Target, a bacterial antibiotic biosynthesis monooxygenase: MLNDVAKAHTVVAILQAAEGKEEALKQALIEVIEPSRKEKQCIEYKLHQDKNNPGQFILYENWQSAEGHVEQFKKPYITALAEQLKELLAKPYQVFFATELP

Starting binder, a nanobody: EVQLVESGGGLVQAGGSLRLSCAASGFIFGIPWMYWYRQAPGKEREWVAAIDIAGVTVYADSVKGRFTISRDNSKNTVYLQMNSLKPEDTAVYYCNVLVITEDGRAEHYWGQGTQVTVSS

Backbone model:
Amino acid sequence: MLNDVAKAHTVVAILQAAEGKEEALKQALIEVIEPSRKEKQCIEYKLHQDKNNPGQFILYENWQSAEGHVEQFKKPYITALAEQLKELLAKPYQVFFATELP
Amino acid sequence: EVQLVESGGGLVQAGGSLRLSCAASGFIFGIPWMYWYRQAPGKEREWVAAIDIAGVTVYADSVKGRFTISRDNSKNTVYLQMNSLKPEDTAVYYCNVLVITEDGRAEHYWGQGTQVTVSS
């Protein structure tokens, strides 16, 4: 039998707002939380703000598969987010793919 | 295995334009990020532009307004449209792609580079 927790595809994304764009980035990211959580492949989707750098945001996500995560990027709400982010980021966001350790 | 094929470099007069392309092929689940970097003689390689799988674009300050990055996800190809070229844009341009492997990890692959020379 599959162990869904042991096979989950974890994504950590770190996004740095451009100077003066911190609140706009925050709001744009907040808007995709609920639609992301409704994706059938999404196990968990959480947004965090860095306490020491309030313009830096951290997405912590768990997906049933890497393919399920990639399919999210085709959704209209993600395409809309992508347009908003074009002027909001100081640099390309960092992304990590991981497996949870027991 | 992933292979990158770059094209579009060359010699151009200042004020001119060039379009670079880089196509990725092989076993690919997805390409979260595609990048252009450049390296002028005697200098460290520097990031120029990036575009993610959803179309988010980010540019280095030195090229904003002159360069446009785009991608065609059906062809796994990234483009760099370079307008209003200046002699200081002279460099070897490298594409880089972040590929999701079959076991869910991410790896960066580099192209061989293409020379762009901008004459006065």
């Amino acid at each position: 039998m599959l162990n869904d927790v042991a096979k989950a595809h974890t994504v950590v994304a770190i996004l740095q707002a451009a100077e003066g764009k911190e609140e706009a980035l925050k709001q744009a990211l907040i808007e995709v939380i609920e639609p992301s959580r409704k994706e059938k492949q999404c196990i968990e989707y959480k947004l965090h703000q860095d306490k020491n750098n309030p313009g830096q945001f951290i997405l912590y996500e768990n997906w049933q598969s890497a393919e399920g995560h990639v399919e999210q990027f085709k959704k209209p709400y993600i395409t809309a987010l992508a347009e908003q982010l074009k002027e909001l980021l100081a640099k390309p966001y960092q992304v990590f793919f991981a497996t949870e350790l027991p | 295995e992933v292979q990158l094929v770059e094209s579009g470099g060359g010699l151009v007069q200042a004020g001119g334009s060039l379009r670079l392309s880089c196509a990725a092929s092989g076993f690919i689940f997805g390409i979260p990020w595609m990048y252009w970097y450049r390296q002028a003689p005697g200098k460290e390689r520097e990031w120029v532009a990036a575009i993610d799988i959803a179309g988010v674009t980010v540019y280095a300050d030195s090229v904003k307004g002159r360069f446009t990055i785009s991608r065609d996800n059906s062809k796994n190809t990234v483009y760099l449209q370079m307008n209003s070229l200046k002699p200081e844009d002279t460099a070897v341009y490298y594409c880089n792609v972040l590929v999701i492997t079959e076991d869910g990890r991410a790896e960066h692959y580099w192209g061989q580079g293409t020379q762009v020379t901008v004459s006065s």

The site spans helical target residues such as E67, F73, A82 and L85, a loop from L89 to Y93, and F97 on a strand. The binder's CDR1 reaches E67, the loop and F97, its CDR2 meets the helices and loop, and its CDR3 rests on F97. Numbering is sequential along each chain, not an antibody scheme.

All structures and binding effects here are computed, not measured. Each step mutates the template, the best binder so far, and is compared with it.

## Step 1: Position 54

Q: Say we engineer A54→V into CDR2. Is the prediction a gain, a loss, or no real change in binding?

A: A loss. Alanine packs against target F73, while the valine variant has no reliable pose. A branched side chain may be too bulky here.

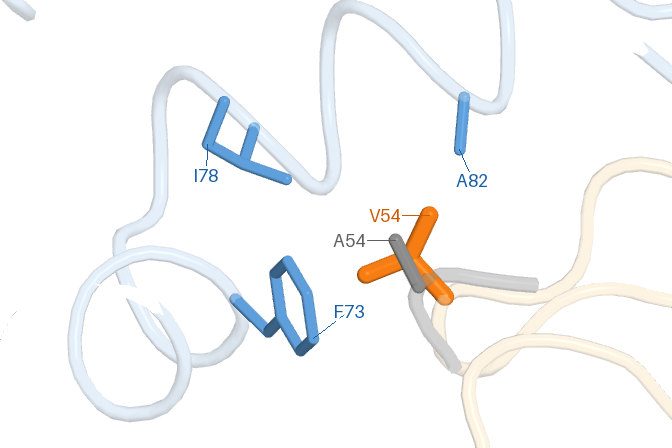
A54→V beside target F73, I78 and A82, with the old side chain gray, the new one orange and target residues blue. Dashes in these pictures mark polar contacts in a single prediction; only those that persist from model to model count as bonds in the text.

## Step 2: Position 29

Q: In what direction, if any, does F29→K in CDR1 move predicted binding?

A: Sharply downward. Phenylalanine lies against target E67. Lysine might seem a natural partner for that acid, but the complex becomes uncertain, suggesting that nonpolar packing matters more.

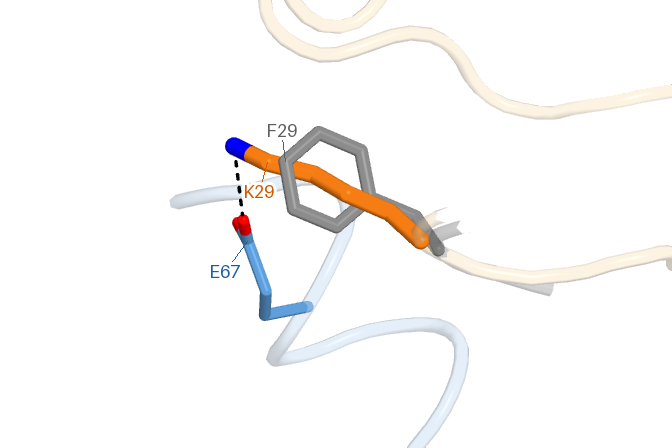
F29→K beside target E67.

## Step 3: Positions 55 and 100

Q: What do G55→P in CDR2 and I100→L in CDR3 do to modelled binding?

A: They weaken it greatly. G55 grazes target A82 and K86, and I100 packs on target F97. The variant finds no dependable pose. Proline could strain the loop, but this step cannot separate the mutations.

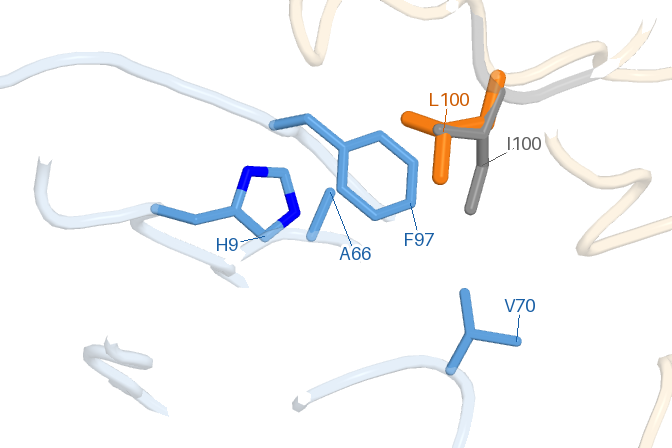
I100→L with target H9, A66, V70 and F97.

## Step 4: Positions 29 and 104

Q: Is F29→G with G104→D a predicted gain, a loss, or neutral?

A: A large loss, with no trustworthy pose. One mutation removes the ring lying on target E67. The other adds charge where CDR3 skims target H9, A66 and F97. Either could be responsible.

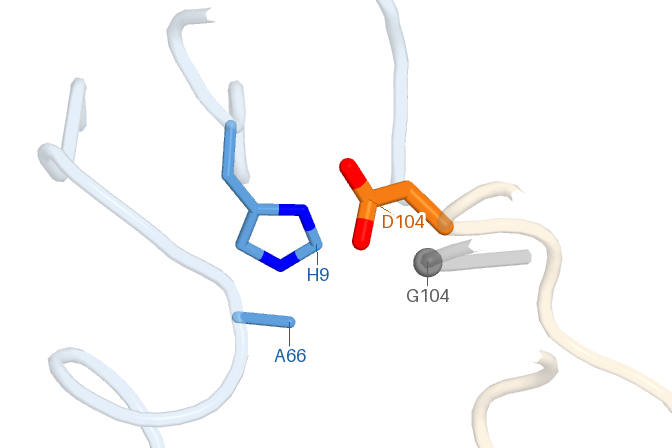
G104→D laid onto the template's pose, near target H9 and A66.

## Step 5: Positions 50 and 55

Q: Do A50→T and G55→K in CDR2 weaken or strengthen the predicted association?

A: They weaken it severely. A50 sits against target P92, and G55 brushes target A82 and K86. The variant cannot be placed reliably. Crowding at P92 and repulsion from K86 are both plausible.

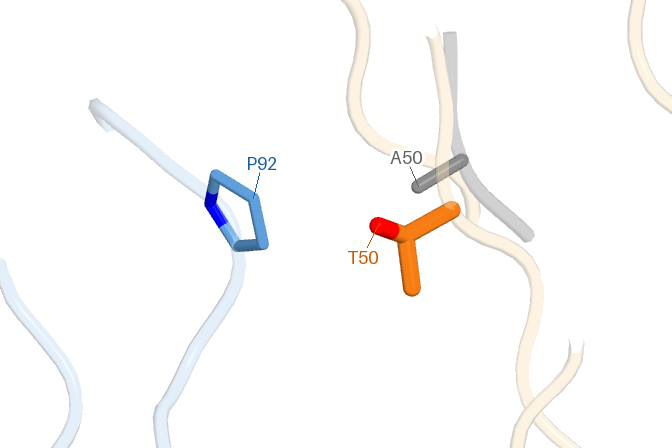
A50→T beside target P92.

## Step 6: Position 30

Q: Say we put G30→A into CDR1. Do we expect a gain, a loss, or no real change?

A: A large gain. Glycine has no steady contact, whereas alanine packs on target V70, and the binder's F29 now reaches V70 too. The methyl group probably fills a nonpolar gap and may steady the loop. G30→A enters the template.

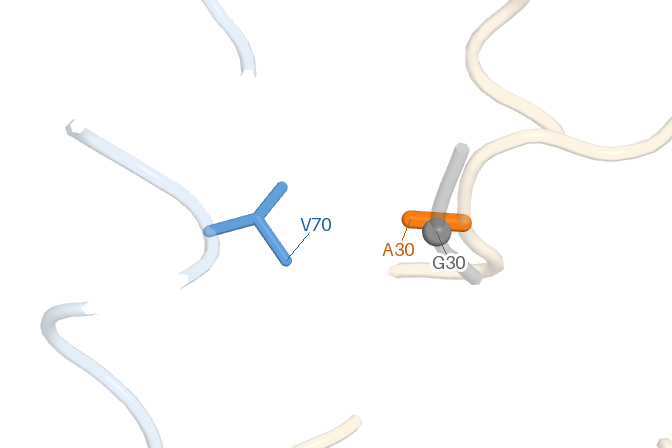
G30→A beside target V70.

## Step 7: Positions 100 and 106

Q: Which way, if any, do I100→L and A106→I in CDR3 move computed binding?

A: Steeply downward. Both original residues pack on target F97. I106 keeps that contact, but L100 loses it and only grazes target H9 and A66. Binder T57 gains a contact with target K86. The two new side chains may compete for space around F97.

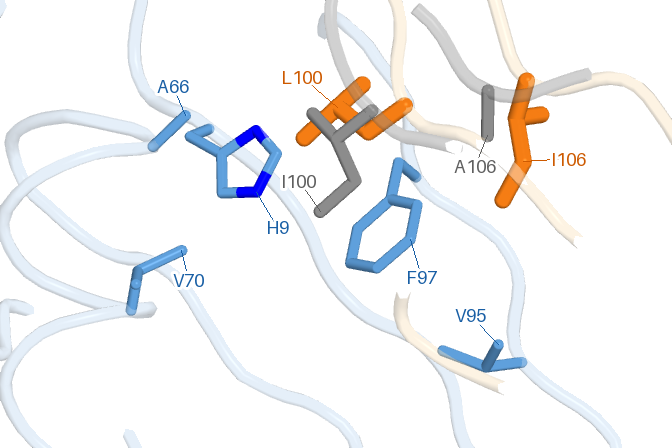
I100→L and A106→I with target H9, A66, V70, V95 and F97.

## Step 8: Position 104

Q: What does G104→W do to predicted binding?

A: It weakens it drastically. Glycine passes lightly over target H9, A66 and F97, while tryptophan leaves the pose unresolved. CDR3 may lack room here, or need glycine's flexible backbone.

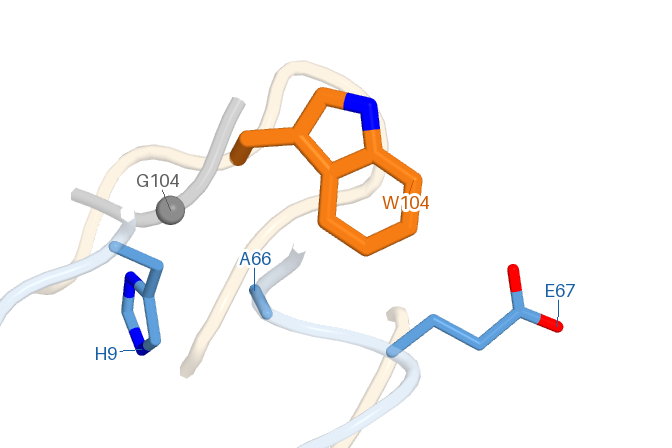
G104→W near target H9, A66 and E67.

## Step 9: Position 53

Q: Would you label I53→S in CDR2 a predicted gain, a loss, or neutral?

A: A large loss. Isoleucine offers target F73 a broad hydrophobic surface. Small, polar serine probably cannot replace it, and no convincing pose emerges.

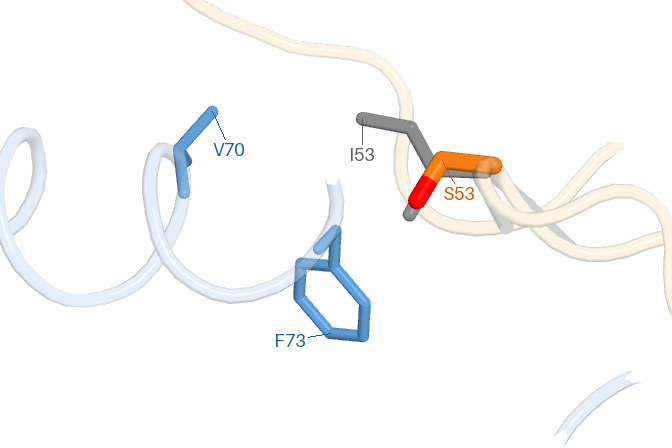
I53→S laid onto the template's pose, near target V70 and F73.

## Step 10: Position 29

Q: Does F29→H weaken or strengthen the modelled association?

A: It weakens it greatly. Phenylalanine now covers target A66, E67 and V70, while histidine gives no settled pose. Keeping a ring is apparently not enough when that ring is polar.

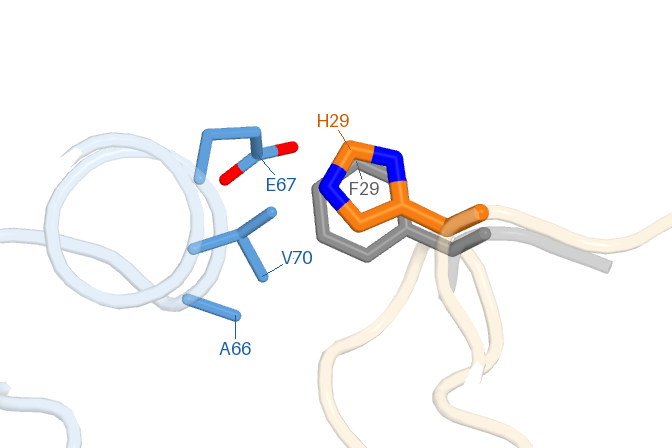
F29→H with target A66, E67 and V70.

## Step 11: Position 100

Q: Say we make I100→L alone. Is that a predicted gain, a loss, or no real change?

A: A gain. Both isomers pack on target F97, so the contacts don't explain it, though leucine's shape may fit better. Step 7 used this same template, which points to A106→I as the trouble in that pair. I100→L carries forward.

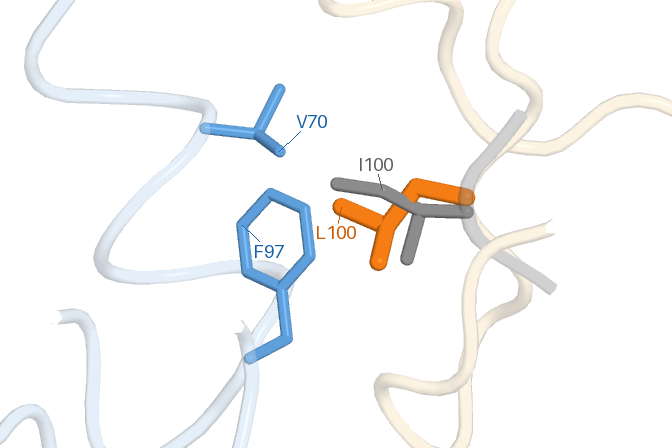
I100→L with target V70 and F97.

## Step 12: Position 52

Q: In what direction, if any, does D52→T in CDR2 shift predicted binding?

A: Far downward. Aspartate packs against target Y93 and hydrogen-bonds to it. The threonine variant has no reliable pose, perhaps because its hydroxyl cannot match the carboxylate's reach and geometry.

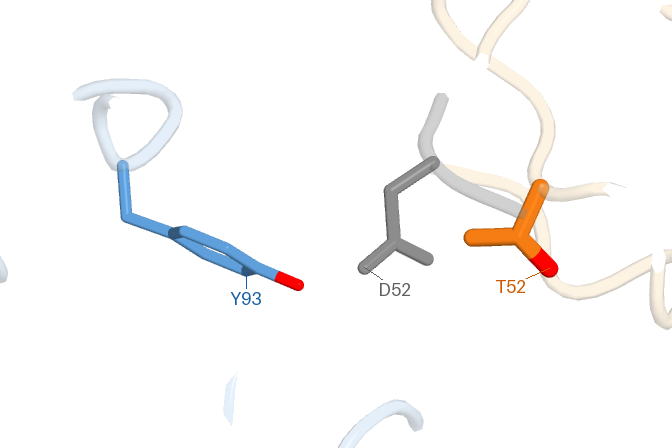
D52→T beside target Y93.

## Step 13: Position 100

Q: What does L100→Y do to computed binding?

A: It weakens it greatly. Tyrosine keeps leucine's contact with target F97, adds packing on H9, A66 and V70, and hydrogen-bonds to H9 and H69. Meanwhile, binder A54 loses target F73. The larger ring may shift the binder, so extra contacts need not mean a better fit.

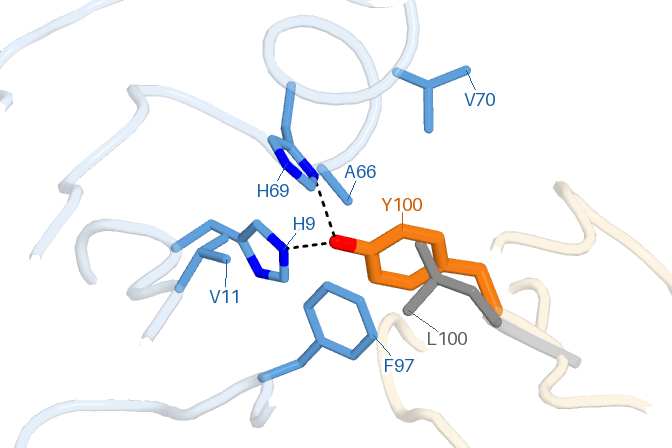
L100→Y with target H9, V11, A66, H69, V70 and F97.

## Step 14: Position 32

Q: Is P32→S in CDR1 expected to be a gain, a loss, or neutral?

A: A large loss. Proline packs on target F97, and with serine the pose is uncertain. The swap probably costs both a nonpolar contact and loop rigidity.

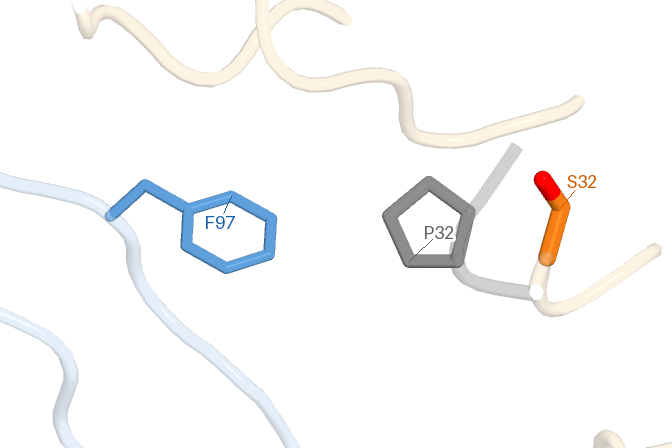
P32→S beside target F97.

## Step 15: Positions 29 and 35

Q: Do F29→L and Y35→I in CDR1 weaken or strengthen the predicted association?

A: They strengthen it. Leucine covers target A66, E67 and V70 as phenylalanine does, while I35 gives up tyrosine's contact with target P92. The binder's framework W47 gains target K91, and its E102 comes close to the like-charged target E67. Neither mutation can be credited alone, and both join the template.

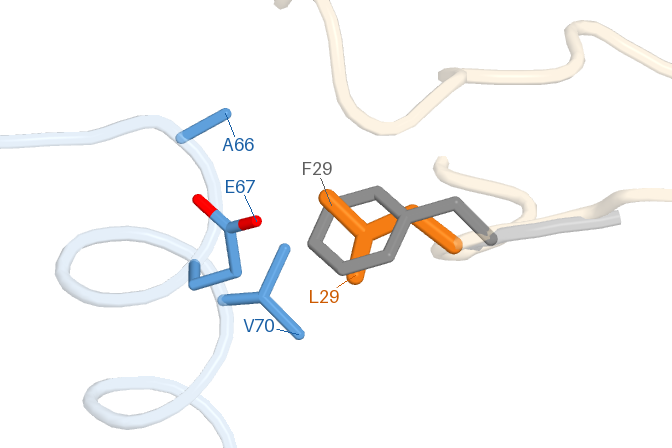
F29→L with target A66, E67 and V70.

## Step 16: Position 102

Q: Say we introduce E102→K in CDR3. Do we predict a gain, a loss, or no real change?

A: No real change. The mutation removes the like-charge pairing with target E67, but lysine only brushes A66 and E67, with no salt bridge. Charge here seems to matter little, and the template keeps E102.

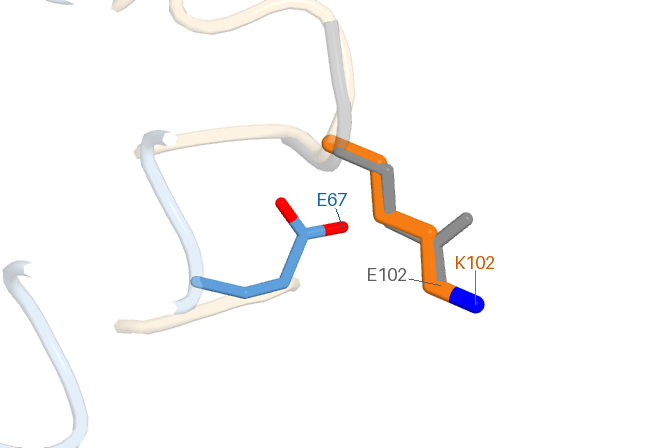
E102→K near target E67.

## Step 17: Position 29

Q: Which way, if any, does L29→S move modelled binding?

A: Sharply downward. Leucine spans target A66, E67 and V70, while serine holds no steady contact. Binder A54 also leaves target F73, and binder E102 moves away from E67. A sizeable hydrophobic residue at 29 seems to help seat the whole binder.

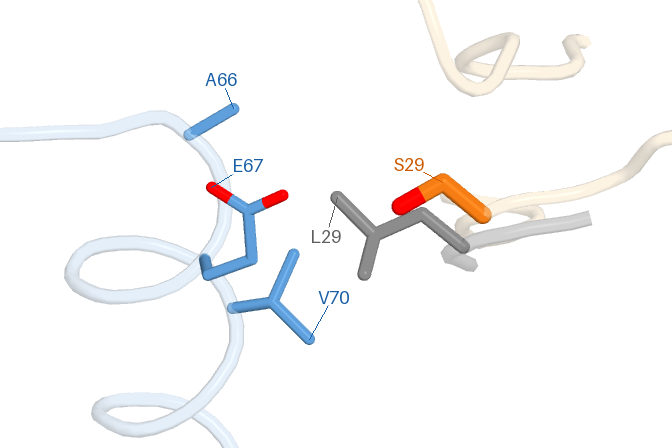
L29→S with target A66, E67 and V70.

## Step 18: Positions 100 and 104

Q: What do L100→F and G104→T do to predicted binding?

A: They weaken it severely, leaving no credible pose. L100 packs on target F97, and G104 skims target H9, A66 and F97. Both mutations add bulk where earlier enlargements fare poorly, so either may be responsible.

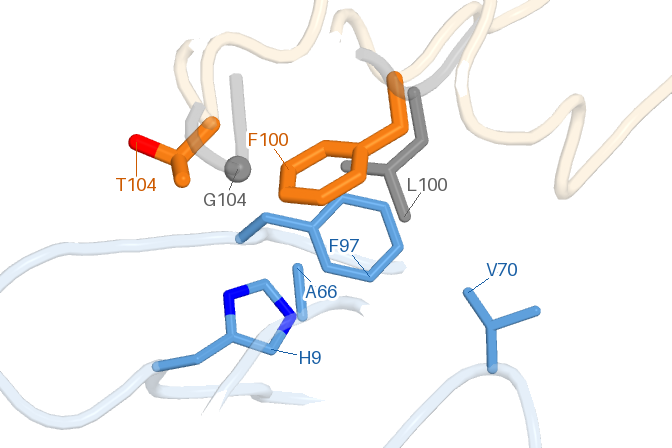
L100→F and G104→T with target H9, A66, V70 and F97.

## What this target wants

The best design comes from step 15 and carries F29→L, G30→A, Y35→I and I100→L. Its interface is modelled with confidence, and its predicted binding is far better than the start's.

Final binder: EVQLVESGGGLVQAGGSLRLSCAASGFILAIPWMIWYRQAPGKEREWVAAIDIAGVTVYADSVKGRFTISRDNSKNTVYLQMNSLKPEDTAVYYCNVLVLTEDGRAEHYWGQGTQVTVSS

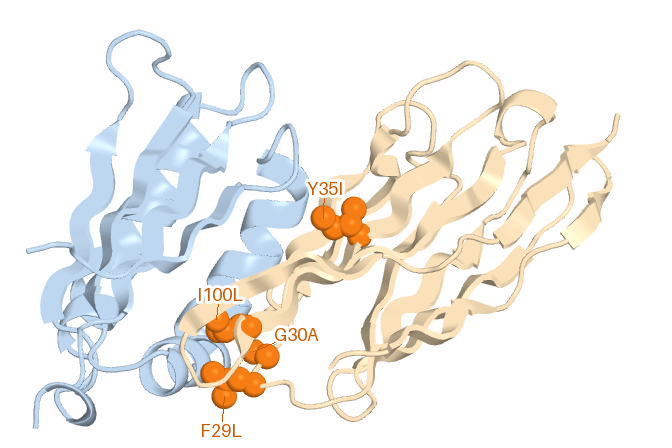
The final complex, with the target pale blue, the binder pale orange and side chains that differ from the start as orange spheres.

The predictions favor closely fitted nonpolar side chains. Against the target's A66, E67 and V70, that means leucine or phenylalanine at binder position 29 and alanine at 30. Target F73 suits hydrophobic I53 beside small A54. Target F97 suits P32, leucine at 100 and a small residue at 106.

At the target's loop, the predictions favor keeping D52 for its hydrogen bond to Y93. Binder W33 hydrogen-bonds to the Y93 backbone, W47, A50 and V58 pack on P92, and V56 covers helical A82 and L85, though none of these binder residues is tested alone.

The predictions argue against polar residues at binder position 29, serine at 32 or 53, and extra bulk at 54, 100, 104 or 106. Glycine remains the safer choice at 55, although its replacements appear only in pairs. Placing lysine at 29 or 102, near the target's E67, brings no predicted benefit.